The target is a DUF2283 domain-containing protein from Actinomycetes: MAIWFRTCYEDEDLWLYFEVDDEGRVTRQVELRREDSKPVTAASLEEVLQLRNNADLAAMGRYEGQYGVLAEGTAEGWQGQPQACEIPAEDFEKRWVEARRVLVDSR

The starting binder is a nanobody, numbered sequentially along its chain: QLQLQESGPGLVKPSETLSLTCTVSGGSISSRESGWGWIRQPPGKGLEWIGHIHYPETTEYNPSLENRVTISVDTSKNQFSLKLSSVTAADTAVYYCARIYIFINLFAHRGQGTLVTVSS

A model of the two together, with the target as the first chain:
Amino acid sequence: MAIWFRTCYEDEDLWLYFEVDDEGRVTRQVELRREDSKPVTAASLEEVLQLRNNADLAAMGRYEGQYGVLAEGTAEGWQGQPQACEIPAEDFEKRWVEARRVLVDSR
Amino acid sequence: QLQLQESGPGLVKPSETLSLTCTVSGGSISSRESGWGWIRQPPGKGLEWIGHIHYPETTEYNPSLENRVTISVDTSKNQFSLKLSSVTAADTAVYYCARIYIFINLFAHRGQGTLVTVSS
């Protein structure tokens, strides 16, 4: 069962939005600059795994330049963050769609 | 935009110390919300977390490496470093530096990586 959460890293000027699976892996991420909500990253595990499986280093480089580097590891401890909260899947999806639209036109 | 770049020797002799530096640009290493860490990928294997340091000087290391690893920060240069002592061929890997989102235990914004080979 997937969960969606948002947190804020104020010193980094970021809103962080994550979709995580029941193993805690980040399956999609969005990072927005807090000041103006400008997308910084919007990356997915499915796309990253596809690129890794195809061993196309140039395509991976273009992907990461366009959508950012997907966070890795096992998400844990976020429930204890003062500014973190679980969000509805549809709220995450709205952020995802808009960030991907904006970032596809950069670079 | 935050960028991380690894630097250091690509070849290290067995029993010596592997030493790498990560230069951070587009952001401050002194952030209280981020940690700064190292991961590696040995040939044909998955990613292995090495450790990280979080402001002001709190460190966490992979237990399998903790007696050989030191991570430190130089705030005046906006850099952090890895020292891994007593290396063997098993330490041959691509080494990446990364930001760690400490309170959610994720590493992000990794550099492009640098291959370090341990060989006679």

All structures and changes in binding described here are computed, not measured.

The first variant is Glu33→Phe + Ala108→Tyr. In the parent, CDR1's Glu33 lies against target Tyr9 and hydrogen-bonds to the backbone of target Glu10 and Asp11, while CDR3's Ala108 touches target Ala71. If tested, this variant should come out behind the parent. The model cannot place it reliably, and either mutation could be responsible.

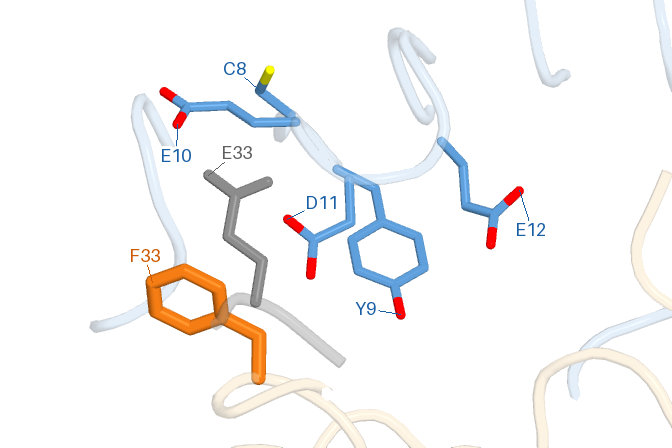
Glu33→Phe near target Tyr9, Glu10 and Asp11, with the old side chain gray, the new one orange and target residues blue. Throughout, dashed lines are the polar contacts of just the one model drawn; only those that persist from model to model count as bonds in the text.

Glu33→Lys reverses the charge of the same residue, which sits close to the target's negative Asp11. This mutation is predicted to disfavor binding, and no dependable complex emerges. Lysine might seem suited to an acidic patch, but it probably cannot replace the hydrogen bonds that a carboxylate accepts from the target backbone.

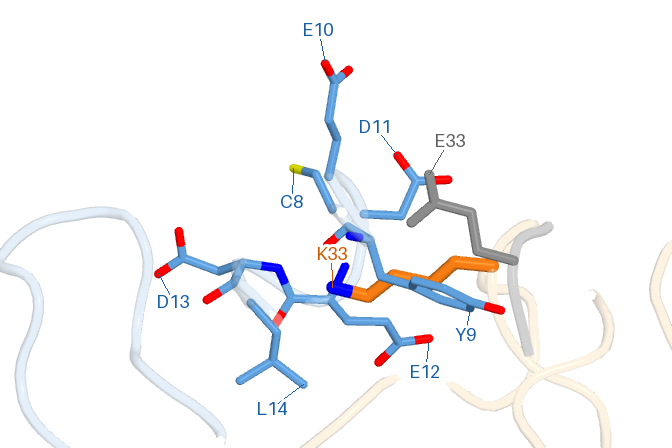
Glu33→Lys laid onto the parent's pose, beside target residues Cys8 to Leu14.

Tyr101→Arg replaces a CDR3 ring that rests against target Tyr9, Leu16 and Phe18 and hydrogen-bonds to target Glu31. The computed result is a loss relative to the parent, with the new contacts uncertain. Arginine could in principle pair with Glu31, but its charge likely suits the greasy surroundings poorly.

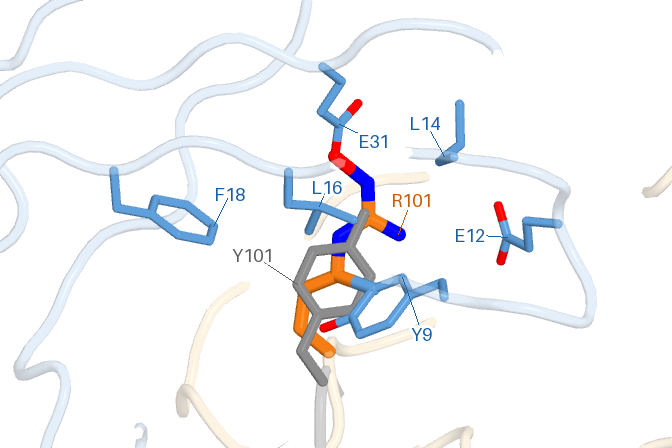
Tyr101→Arg among target Tyr9, Leu16, Phe18 and Glu31.

Asn105→Glu + Phe107→Lys alters two CDR3 residues. Asn105 hydrogen-bonds to target Glu76, and Phe107 lies against target Glu72, their backbones hydrogen-bonded. This variant is expected to bind worse, and its position on the target is unresolved. Repulsion from Glu76 and loss of the ring's packing are both plausible causes.

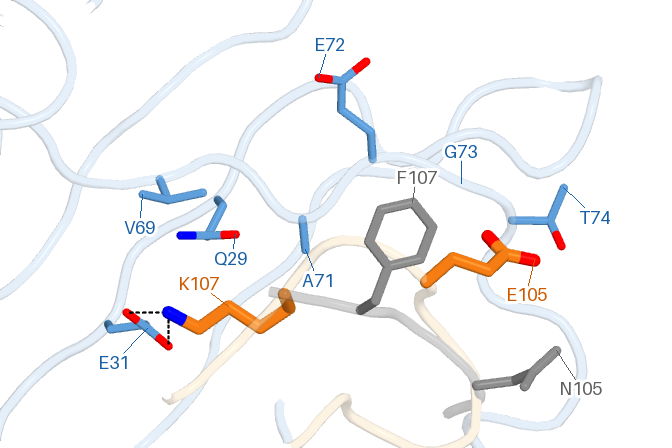
Asn105→Glu + Phe107→Lys, with target Ala71, Glu72 and Gly73.

Glu33→Lys + Tyr101→Asn changes both the glutamate that holds the target backbone and the ring that meets target Tyr9, Leu16 and Phe18. The predicted effect on binding is negative, and the modelled complex is unreliable. Since Lys33 is already unfavorable alone, this says little about Asn101.

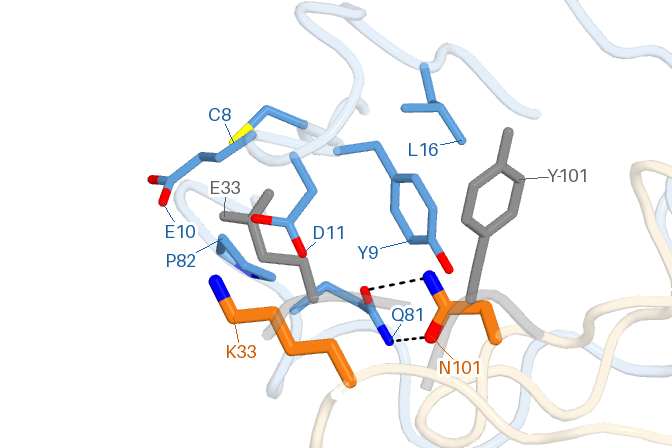
Glu33→Lys + Tyr101→Asn near target Tyr9, Asp11 and Leu16.

His109→Ile swaps a CDR3 histidine that hydrogen-bonds to target Glu31 for a branched hydrocarbon. In a test, it should finish far ahead of the parent. Ile109 only grazes target Val69, while binder Tyr101 gains contact with target Ala71 and keeps its own bond to Glu31. The loop may settle more comfortably, though these contacts hardly explain so large a gain. This variant becomes the parent.

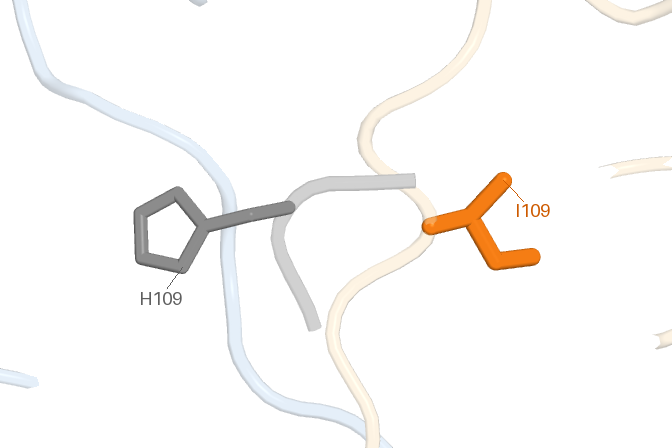
His109→Ile, with the old binder laid onto the new pose and no target residue near enough to draw.

Phe103→Pro removes a CDR3 ring that touches target Tyr9 and Gln81, at a position whose backbone hydrogen-bonds to Tyr9. In the model, this mutation disfavors binding. Pro103 keeps only the Gln81 contact, and binder Ser31 loses its hold on target Glu12. These losses seem to outweigh a new contact between binder Ile104 and Gln81.

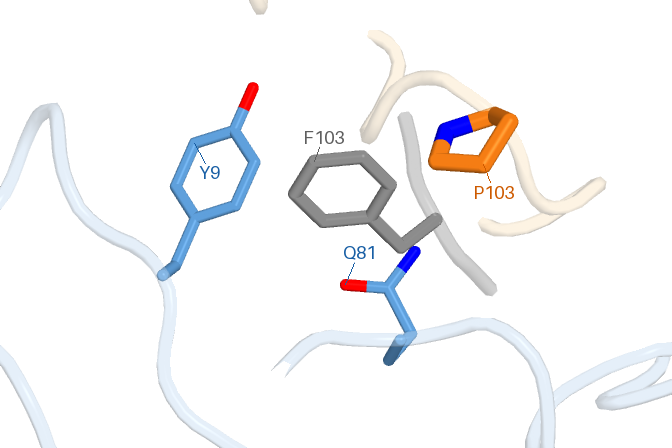
Phe103→Pro beside target Tyr9 and Gln81.

Tyr101→His + Phe103→Pro pairs that proline with a smaller ring in place of Tyr101, which now touches target Tyr9, Leu16, Glu31 and Ala71. The prediction is a large loss relative to the parent. His101 hydrogen-bonds to Tyr9 but misses the other partners, and Pro103 again touches only target Gln81. Proline alone costs less, so histidine's shorter reach probably adds to the damage.

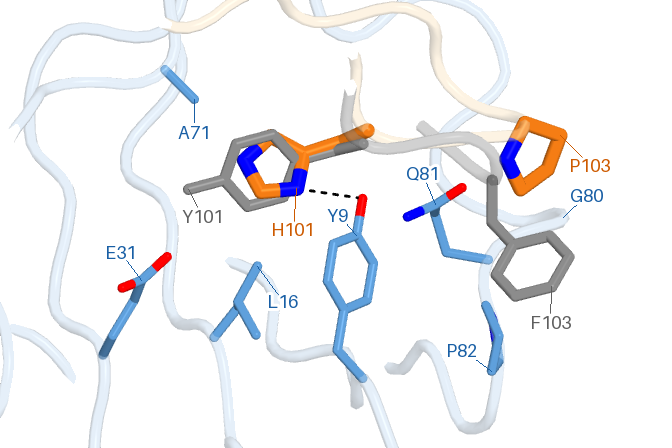
Tyr101→His + Phe103→Pro among target Tyr9, Leu16, Glu31, Ala71 and Gln81.

Phe103→Trp enlarges the ring that meets target Tyr9 and Gln81. Expect this variant to bind worse. Trp103 retains both partners and adds a backbone hydrogen bond to Gln81, while binder Ser31 loses its packing against target Glu12. The contacts offer no clear explanation for the decline.

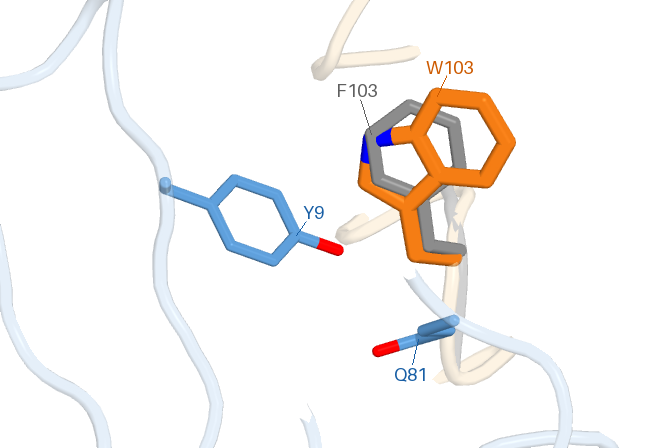
Phe103→Trp beside target Tyr9 and Gln81.

Ser31→Asn + Ile104→Leu involves both loops. CDR1's Ser31 hydrogen-bonds to target Glu12, and CDR3's Ile104 nestles against target Phe5, Phe18 and Trp78. The computed effect on binding is neutral, so the parent stays. Asn31 merely brushes target Asp11 and Glu12, while Leu104 trades Phe5 for target Thr7 and Tyr9. A loss at one site may offset a gain at the other.

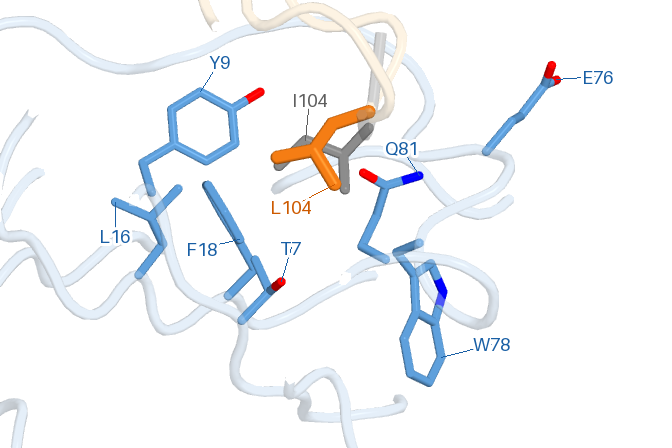
Ile104→Leu among target Thr7, Tyr9, Phe18 and Trp78.

Glu33→Leu + Ile104→Asn replaces the carboxylate bonded to the backbone of target Glu10 through Glu12, along with the hydrocarbon in the target's aromatic cluster. If tested, it should fall far behind the parent. No trustworthy arrangement is found. Both swaps may contribute, since leucine's side chain cannot hydrogen-bond and asparagine is costly to bury among nonpolar rings.

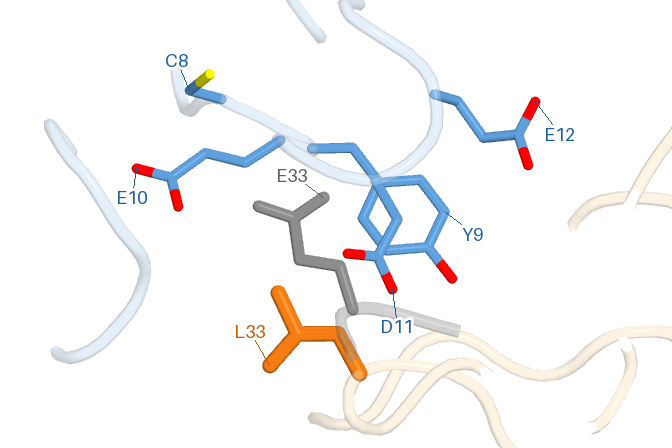
Glu33→Leu beside target residues Cys8 to Glu12.

Tyr101→Trp puts a larger ring where tyrosine fits among target Tyr9, Leu16 and Ala71 and bonds to target Glu31. This is predicted to disfavor binding strongly, and the new contacts cannot be assigned. Together with the other replacements here, it suggests that the site needs both tyrosine's size and its hydroxyl.

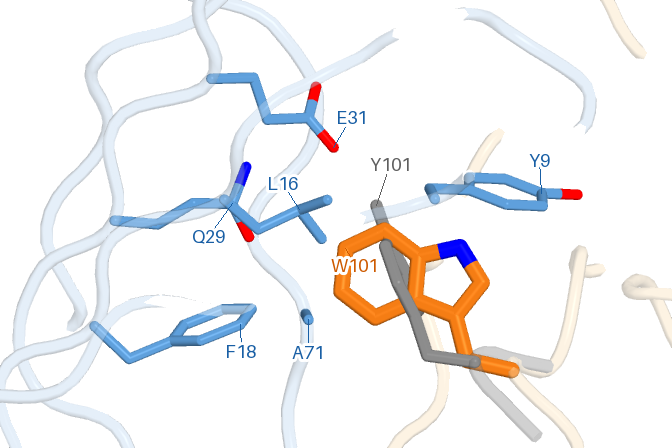
Tyr101→Trp among target Tyr9, Leu16, Glu31 and Ala71.

Glu33→Lys returns, now in the Ile109 parent, where Glu33 bonds to the backbone of target Glu10, Asp11 and Glu12. The computed result is a large loss, again without a settled structure. Those hydrogen bonds apparently matter more than relief from the neighboring negative charges.

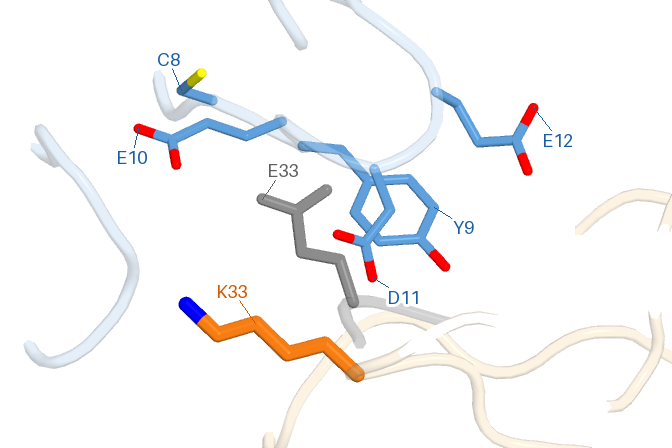
Glu33→Lys beside target Glu10, Asp11 and Glu12.

Phe103→Pro + Ile104→Leu changes adjacent residues, the first touching target Tyr9 and Gln81, the second target Phe5, Phe18 and Trp78. This variant is predicted to bind better and becomes the parent. Pro103 keeps Gln81, while Leu104 meets Tyr9, Phe18 and Trp78 and preserves the backbone bond to target Glu76. Binder Ser31 switches from target Glu12 to Asp11, and the binder's framework Leu47 reaches target Arg52. Proline alone is unfavorable, so the mutations appear to cooperate, perhaps because leucine covers the Tyr9 contact that proline gives up.

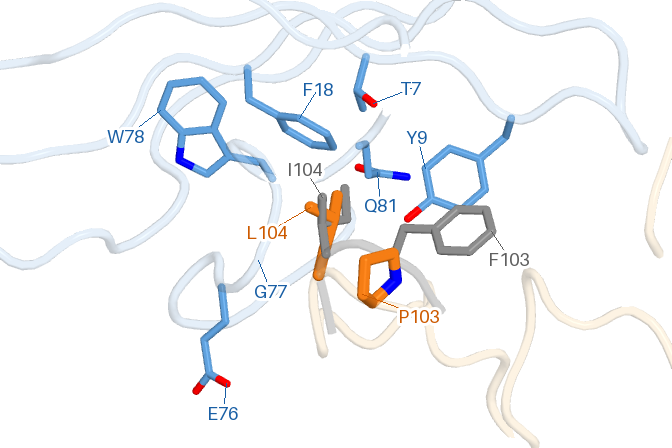
Phe103→Pro + Ile104→Leu among target Tyr9, Phe18, Trp78 and Gln81.

Ser31→Glu + Asn105→Ser alters residues that hydrogen-bond to target Asp11 and Glu76, respectively. The predicted effect is strongly negative, and the binder's placement is uncertain. Glu31 of the binder may be repelled by the acidic patch, or Ser105 may be too short to reach its partner.

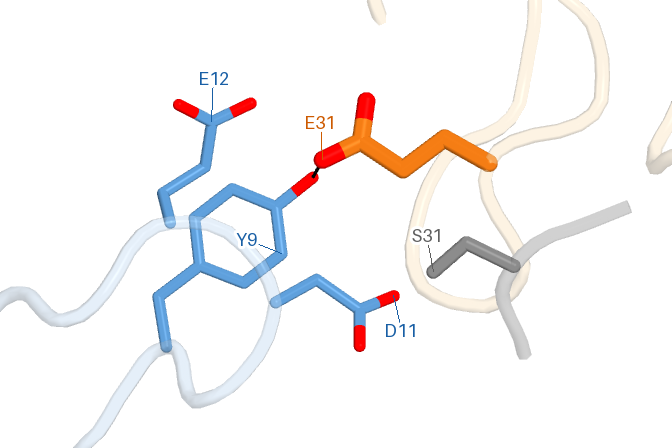
Ser31→Glu near target Tyr9, Asp11 and Glu12.

Arg99→Gly removes the CDR3 side chain that forms a salt bridge with target Glu12. If tested, it should come out far behind the parent. Gly99 makes no lasting contact, and binder Ser31 and Glu33 lose hydrogen bonds to target Asp11 and Glu10. New packing elsewhere does not compensate, suggesting that the salt bridge also steadies CDR1 against the target.

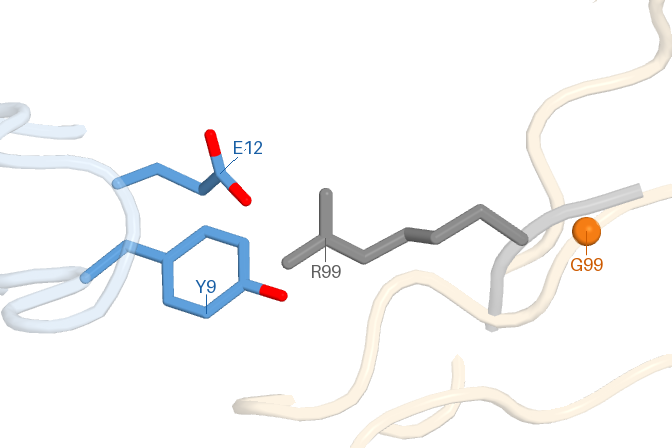
Arg99→Gly beside target Tyr9 and Glu12.

The best design carries Phe103→Pro + Ile104→Leu + His109→Ile and is predicted to bind far better than the start, with moderate confidence in its modelled interface: QLQLQESGPGLVKPSETLSLTCTVSGGSISSRESGWGWIRQPPGKGLEWIGHIHYPETTEYNPSLENRVTISVDTSKNQFSLKLSSVTAADTAVYYCARIYIPLNLFAIRGQGTLVTVSS

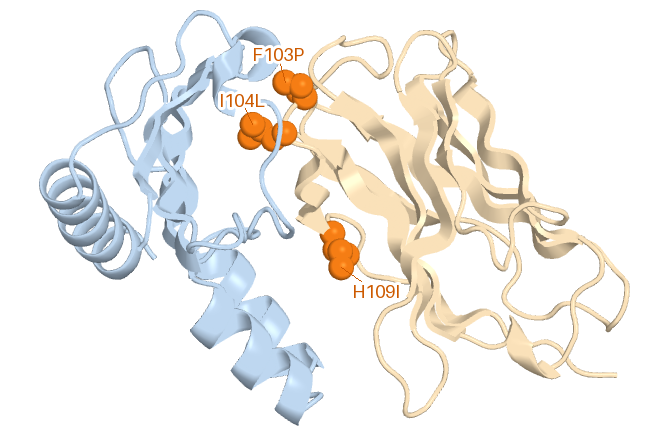
The final complex, with the target pale blue, the binder pale orange and side chains that differ from the start as orange spheres.

The predictions favor a binder that meets the target's acidic Glu10 to Glu12 stretch with specific polar partners: arginine at 99 for the salt bridge, glutamate at 33 for the backbone, and a small neutral hydrogen-bonding residue at 31. Against the hydrophobic surface of target Tyr9, Leu16, Phe18 and Trp78, they favor tyrosine at 101 and an aliphatic residue at 104, best as leucine paired with Pro103. Isoleucine is much preferred to histidine at 109, despite little direct contact.

Binder Asn105, Leu106 and Phe107 line the target loop from Ala71 to Glu76 and seem worth keeping, though none is varied alone. The predictions argue against lysine at 33, resizing or charging Tyr101, removing Arg99, and placing proline or tryptophan at 103 on its own.